The target was an amino acid-binding protein from Actinomycetota, possibly a single domain of it. Its binding site combined a helical face, where hydrophobic side chains lay among charged ones, with neighboring strands and a glycine-containing loop leading into another helix.

Target sequence: MLARLRVSVPDRPGSLGLLTSAVGGASGDIVRLEVLESGSGRALDDLFVEVRDGAHLDRVAERVAAVRGVSVEGLQRTAPPVSGHAELELAAAVVARPEDALRTAVDMLPGSVGADWAALLRWGTDGAAVAVLGASTGCPGLAADDVTGALRLRPLTGPWGEGALLPVEAGALGLLVVRTGGPAFHRSELWRLGQLGEVVGSAARLRGAPVA

The starting design was a 70-residue minibinder: GDDDAPTDLTVTYSYSASRDGLSVSMSVRLRIRAESAEELRLIERIASAVAALFSDIAPRDDDILRRLAS

Modelled complex:
């Protein structure tokens, strides 16, 4: 099974080497690493580790937490992102066919950010989500009422898990992307989602040919 | 159209890095037809956002390599 270990470590040369040695020493296999934040003396990383079962995962987490200066901030079963540059691949796909921007974003966003599903929602003039316009594979029977609060770039939680909301048309259209088992979206992840939302929203309004 | 703007715009972003026998290269080409000043502004917003995503890659890769070295 694959797990995501979110870890805080000292931001200095060799810090990842100590983590990989600890994981290897517990017979875990690191299949991917993502840096979420670095600088200010600390780094925050996601380690994607292959383990046999939950007991094995607990041993790996204990070994990692024993490294000096390391804190395990989160531990969840997960699927890995499709590729290391999946956000750029999404942006390229949207730009290649702007007339399909919203559908492309809904379908590709989960794989691009290591999430389970996405949905496109409409906001009403009173500032509440009022309709689900489309969804990716794996989306449950999502009700608009389950997406609370204003249409802004932000993390949120709901009965469906941990989400990120990104506007694609201010005051009107937003994308929700969800990790049902977590972890919550970090601010660096939200920053990249903001850039993707800008590409999607601008592409959706852009027309390659005249509109009758 | 507005302002007699060009009908097709091509913007290319390229990124390449190599270190210790590892190399990464990526290129994104934006080919977008602009038919008005408003569409040109949308293309500029897309280009800016793509450039921001590109500028985020190299520091992340360098940080990983630095922290793997002992």
């Amino acid at each position: 099974m694959l797990a995501r270990l979110r870890v805080s470590v000292p931001d200095r040369p060799g810090s990842l080497g100590l983590l990989t040695s600890a994981v290897g020493g517990a017979s875990g296999d690191i299949v991917r690493l993502e840096v979420l934040e670095s600088g200010s003396g600390r780094a925050l990383d996601d380690l994607f580790v292959e383990v046999r079962d939950g007991a094995h995962l607990d041993r790996v987490a204990e070994r990692v937490a024993a490294v000096r200066g390391v804190s395990v901030e989160g531990l969840q079963r997960t699927a890995p992102p499709v590729s290391g540059h999946a956000e750029l691949e999404l942006a390229a796909a949207v730009v290649a066919r702007p007339e399909d921007a919203l559908r492309t974003a809904v379908d590709m966003l989960p794989g691009s950010v290591g999430a389970d599903w996405a949905a496109l929602l409409r906001w009403g003039t009173d500032g509440a989500a009022v309709a689900v316009l489309g969804a990716s594979t794996g989306c449950p029977g999502l009700a608009a009422d389950d997406v609370t609060g204003a249409l802004r770039l932000r993390p949120l939680t709901g009965p469906w898990g941990e989400g990120a909301l990104l506007p694609v048309e201010a005051g009107a259209l937003g994308l929700l992307v969800v990790r049902t088992g977590g972890p919550a979206f970090h601010r660096s992840e939200l920053w990249r989602l903001g850039q993707l939302g800008e590409v999607v929203g601008s592409a959706a309004r852009l027309r390659g040919a005249p509109v009758a | 159209g507005d302002d007699d703007a060009p009908t097709d715009l091509t913007v290319t972003y390229s990124y390449s890095a190599s270190r210790d026998g590892l190399s990464v290269s990526m290129s994104v080409r934006l080919r977008i037809r602009a038919e008005s000043a408003e569409e040109l502004r949308l293309i500029e917003r897309i280009a800016s956002a793509v450039a921001a995503l590109f500028s985020d890659i190299a520091p992340r890769d360098d940080d990983i390599l630095r922290r793997l070295a002992s």

All structures here were modeled, so every effect on binding is a prediction and none is a measurement. Each variant was made from the best design so far and compared with it; mutations always refer to the binder.

## Variant 1: L53A

L53A was predicted to destabilize the complex severely. In the binder's helix, L53 had nestled among target L88, R192, Q195 and L196. With alanine, the binder could not be placed reliably, probably because a methyl group cannot fill the space occupied by leucine. L53 was retained.

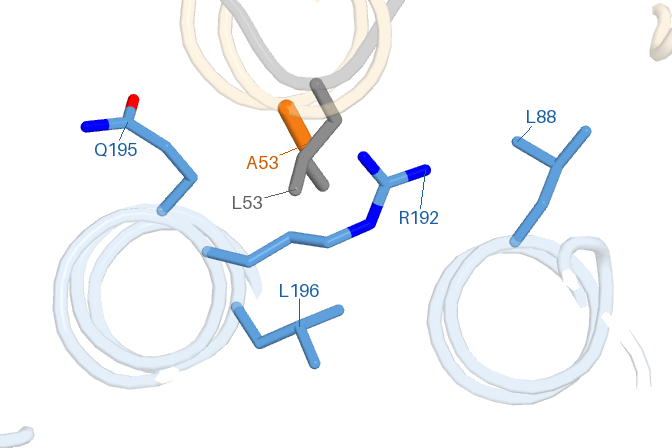
L53A beside target L88, R192, Q195 and L196, with the old side chain gray, the new one orange and target residues blue. Each close-up shows one of several predicted models, with close polar atoms joined by dashes; the text counts only contacts that most of the models share.

## Variant 2: L30F and A49H

Together, L30F and A49H left computed binding about the same, and neither was kept. On the binder's second strand, F30 met target V95 as leucine had. In the helix, H49 stayed against target E198 and turned alanine's contact with target Q195 into a hydrogen bond. Binder I46 lost target V199, possibly offsetting any gain.

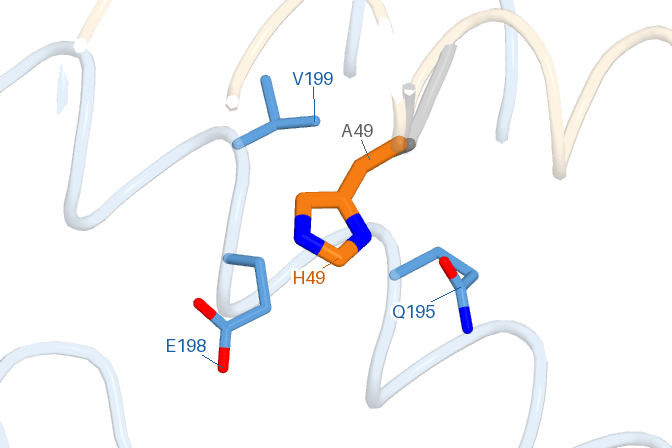
A49H with target Q195, E198 and V199.

## Variant 3: E39Q

E39Q had little predicted effect on stability and was set aside. This helix position still touched target L206, and the amide added a hydrogen bond to its backbone. Binder E38 also gained a salt bridge with target R205, so extra polar contacts alone did not ensure an improvement.

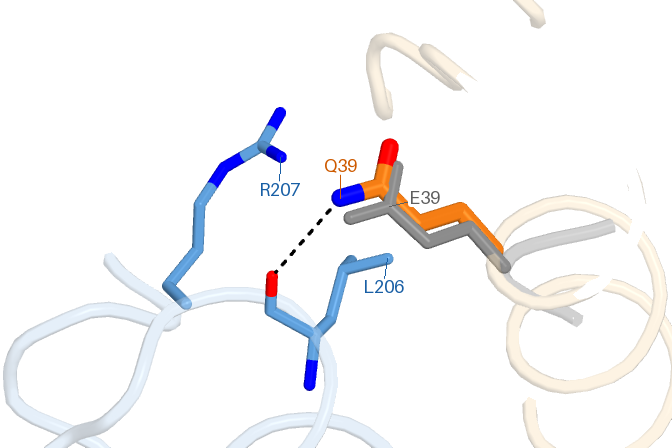
E39Q near target L206 and R207.

## Variant 4: L68I

Computed binding held steady with L68I, which was not adopted. At the end of the binder's helix, both isomers rested against target L16, suggesting that this hydrophobic contact tolerated either branching pattern.

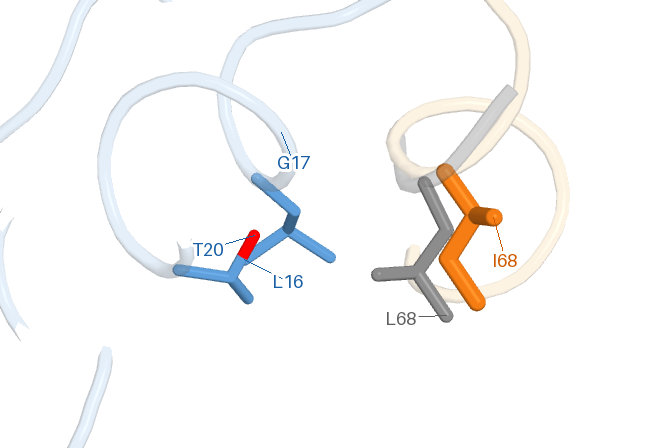
L68I alongside target L16, G17 and T20.

## Variant 5: E35S

E35S was predicted to be neutral and was dropped. The loop glutamate had only grazed target A209, and serine made no lasting contact, so there was apparently little to lose.

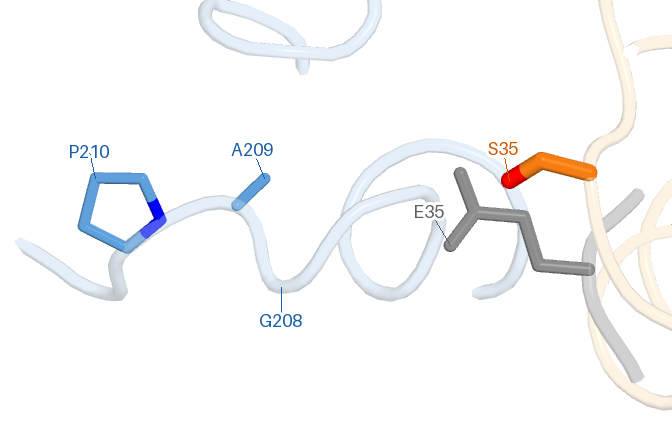
E35S near target G208, A209 and P210.

## Variant 6: R66Y

Computed binding went down with R66Y, so arginine stayed. Late in the helix, R66 had formed a salt bridge with target D11, whereas tyrosine lay against target R12 and P13. Binder R60 gained hydrogen bonds to the target backbone, but binder L53 lost target L88 and binder R67 lost its backbone bond to target L16. The new contacts apparently did not repay these losses and the missing charge pair.

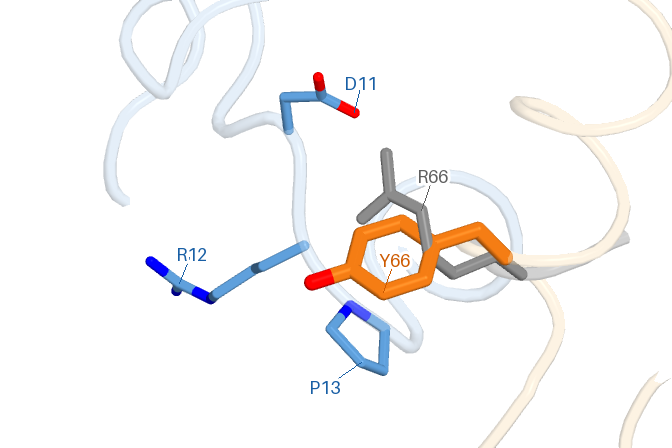
R66Y with target D11, R12 and P13.

## Variant 7: R67N

R67N was predicted to destabilize the complex and was discarded. Near the helix end, R67 had touched target L16 and paired with target D45, while its backbone hydrogen-bonded to the backbone of target G14 through G17. Asparagine held none of these contacts, and the bridge from binder R66 to target D11 also vanished. The long, charged side chain probably kept this whole segment in place.

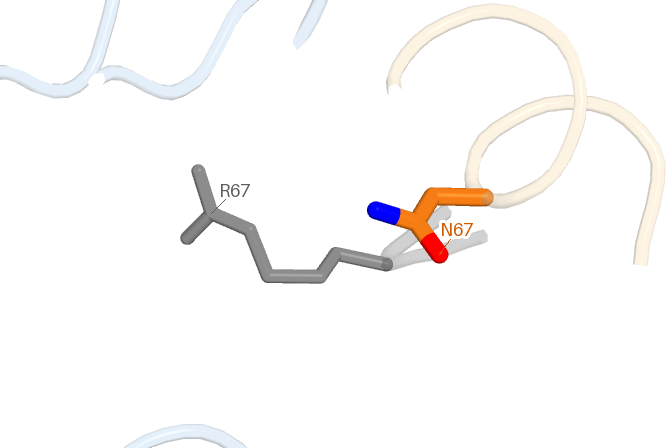
R67N, with the old binder laid onto the new pose and no target residue close enough to draw.

## Variant 8: E39W

With E39W, computed binding fell, and the mutation was rejected. Tryptophan maintained the contact with target L206 and reached target A209, but binder I32 and I43 lost target V95 and L206, respectively. The bulky ring may have disturbed the surrounding hydrophobic fit.

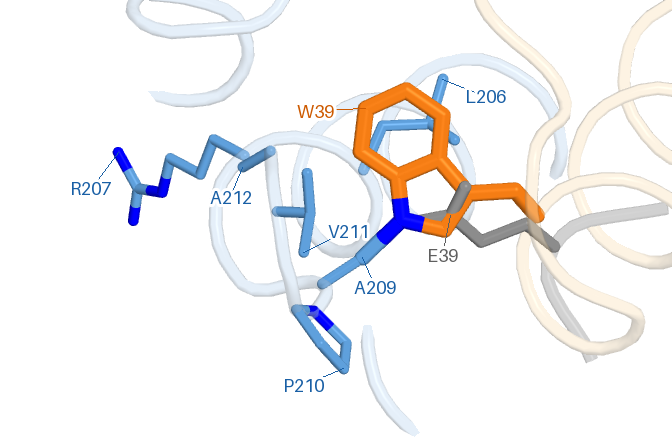
E39W among target L206, R207 and A209 through A212.

## Variant 9: L53R and I64F

Computed binding dropped sharply with L53R and I64F, and neither was kept. These helix positions had met separate patches: L53 around target L88 and L196, and I64 at target L33 and V35. The variant yielded no trustworthy bound arrangement. Burying a charge at position 53 was a plausible cause, given its sensitivity to alanine, but the part played by I64F was not isolated.

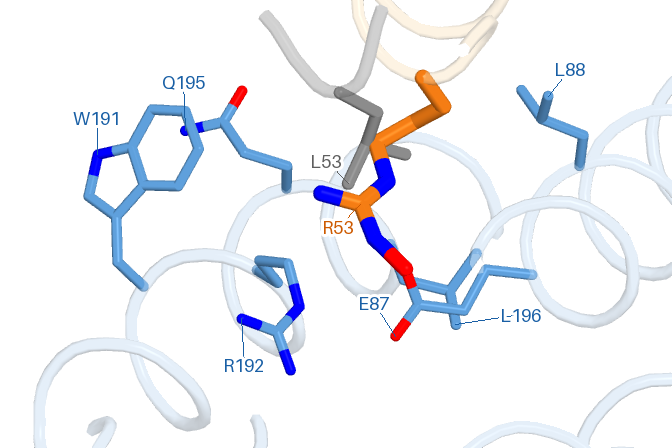
L53R amid target E87, L88, W191, R192, Q195 and L196.

## Variant 10: R33H

R33H made no appreciable difference to predicted stability and was left out. From the second strand, arginine and histidine alike only brushed target R207, consistent with a peripheral position.

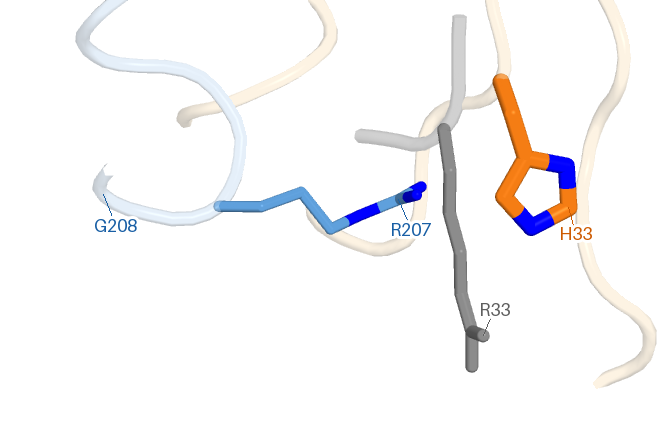
R33H near target R207 and G208.

## Variant 11: E39D

E39D was predicted to stabilize the complex, giving a new best design so far. Aspartate preserved the contact with target L206, added one with target R207, and hydrogen-bonded to the backbone of target R207 and G208. Its shorter side chain probably set the carboxylate at a suitable distance from this loop, a fit that the longer glutamate and glutamine and the bulky tryptophan lacked.

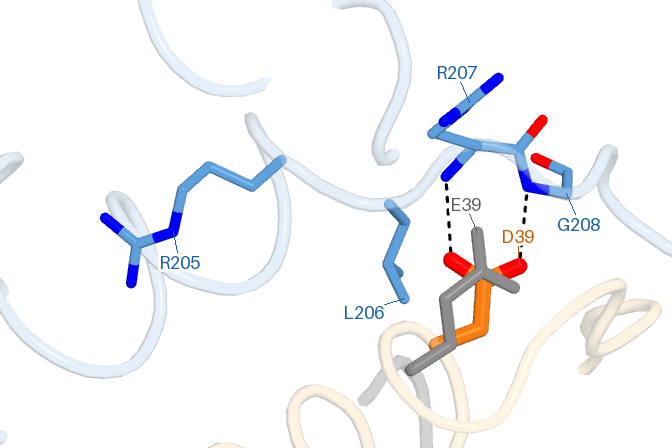
E39D beside target R205 through G208.

## Variant 12: D8Y

D8Y left computed binding essentially unchanged and was not carried forward. On the first strand, D8 had touched target V211, while tyrosine found no consistent partner. That outlying contact seemed dispensable.

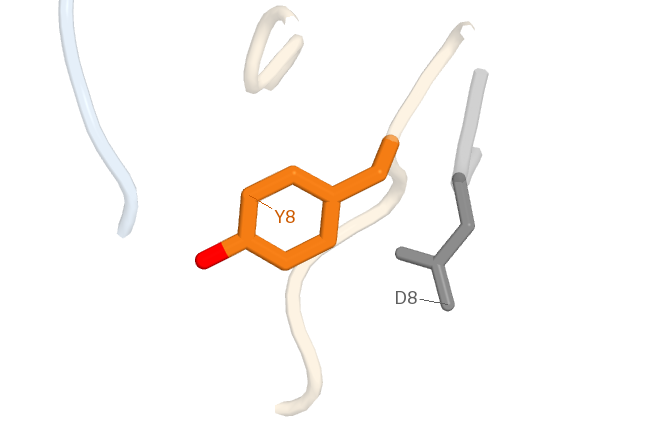
D8Y, with the old binder superimposed on the new pose and no target residue within drawing range.

## Variant 13: F54S and A69K

Predicted stability stayed level with F54S and A69K, so both were dropped. In the helix, serine barely reached target L88, which phenylalanine had leaned against, but binder Y13 gained a contact there and may have compensated. In the terminal loop, K69 kept alanine's backbone hydrogen bond to target G14, an interaction that does not directly involve the side chain.

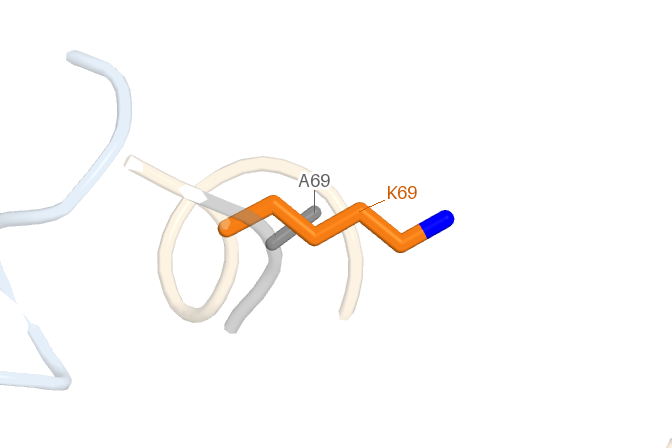
A69K, with no target residue near enough to show.

## Variant 14: D8M and R33Y

The pair D8M and R33Y was predicted to be neutral and was not adopted. In the best design so far, D8 touched target V211 and R33 shared a backbone hydrogen bond with target A209. Neither replacement engaged the target consistently, again suggesting that these strand positions contributed little.

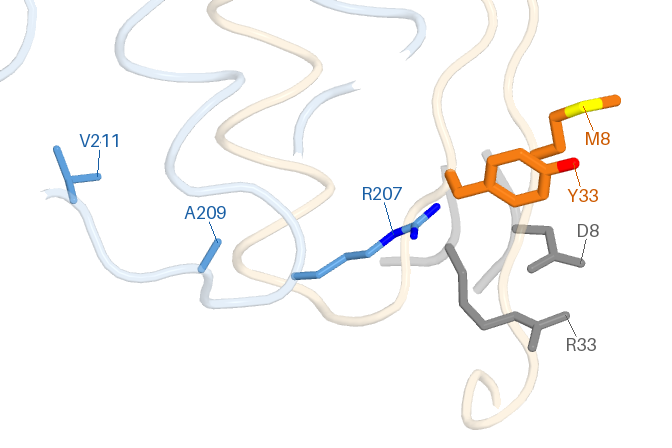
R33Y and D8M with target R207, A209 and V211.

## Variant 15: R60W

Computed binding hardly moved with R60W, and arginine was retained. This helix residue had paired with target E34 but also lay against the like-charged target R192. Tryptophan instead met target V35 and E37, while binder L53 lost target L88. Removing an attraction and a repulsion together may have produced an even trade.

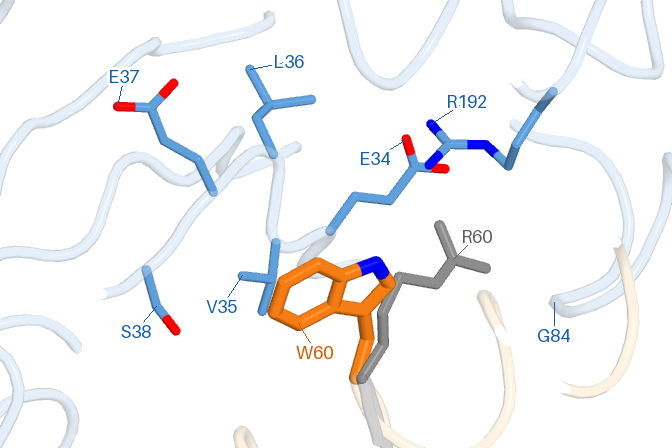
R60W with target E34 through S38, G84 and R192.

## Variant 16: I57Q

Computed binding went up with I57Q, which joined E39D in the best design so far. Isoleucine had contacted target L88 from the helix; glutamine reached both L88 and H85 of the target. Binder D61 gained a hydrogen bond to that histidine, and binder L68 replaced I64 against target L33. A flexible, polar side chain may have suited this border between hydrophobic and polar surface.

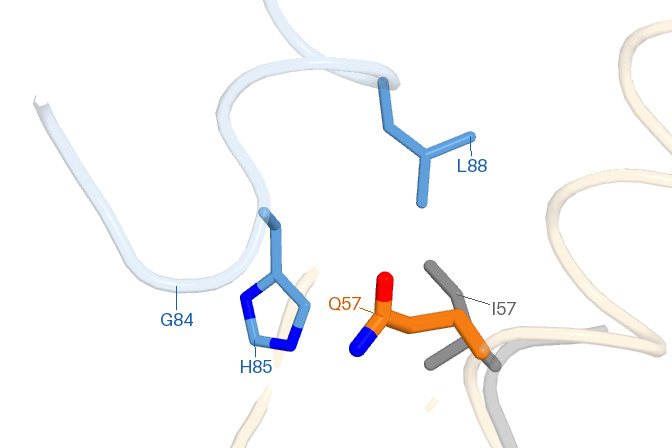
I57Q beside target G84, H85 and L88.

## Variant 17: V28L and P59A

V28L and P59A together were predicted to stabilize the complex greatly, and both were carried forward. Their own contacts did not explain this. On the second strand, V28 had rested on target L88, whereas leucine only skimmed target L88 and A92; position 59 had no steady target contact before or after.

Elsewhere, binder I43 and I64 regained target L206 and L33, respectively, and binder R60 paired with target E34, although binder R67 and L68 lost interactions with target S15 and L33. Proline interrupts helical hydrogen bonding, so alanine may have regularized the helix, while leucine may have improved the binder's internal packing. Neither mutation was tested alone.

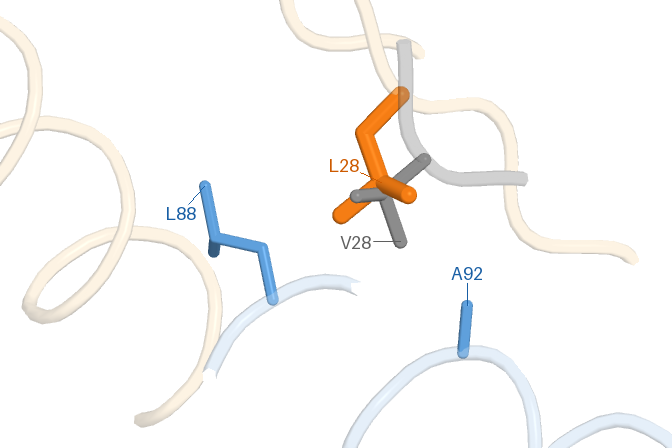
V28L near target L88 and A92.

## Variant 18: D63N and R67K

Combining D63N with R67K lowered computed binding, and neither was kept. In the helix, N63 removed a negative charge near target D11 and lightly touched target V35 and S38. K67 met target V35 but lost arginine's salt bridge to target D45, its contacts with target L16 and A43, and the backbone bonds to target G14 through L16. Binder A69 also released target G14. As with R67N, this suggested a need for arginine's reach and shape, although D63N could have contributed.

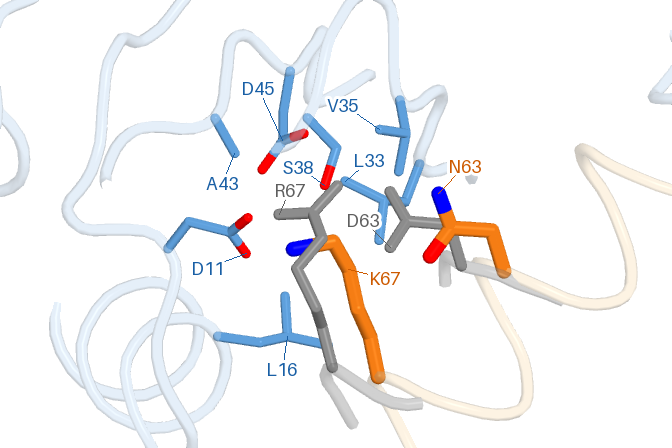
R67K and D63N with target D11, L16, L33, V35, S38, A43 and D45.

## What the predictions favored

The best design overall carried V28L, E39D, I57Q and P59A, and its computed binding was far stronger than that of the start.

Final sequence: GDDDAPTDLTVTYSYSASRDGLSVSMSLRLRIRAESAEDLRLIERIASAVAALFSDQAARDDDILRRLAS

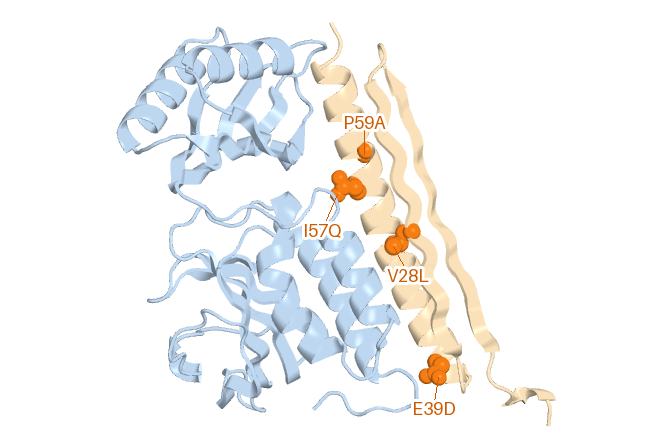
The final complex, with the target pale blue, the binder pale orange and side chains that differ from the start as orange spheres.

The predictions favored a binder helix that laid hydrophobic L42, I46 and L53 along the target surface from R192 to L206, supported by strand residues against target L88 and V95. Near the helix end, they favored arginines at binder positions 66 and 67, paired with target D11 and D45, with the binder backbone bonded to the target around G14. Short, acidic aspartate suited binder position 39, and polar glutamine suited position 57. Leucine at 28 and alanine in place of the helical proline at 59 were favored as a pair.

Binder positions 8, 33, 35, 60 and 68 tolerated the replacements tried. The predictions argued against shrinking L53, placing a bulky ring at 39 or giving up the arginine at 66 or 67. Less certainly, because each came with a second mutation, they also disfavored a charge at 53 and lysine at 67.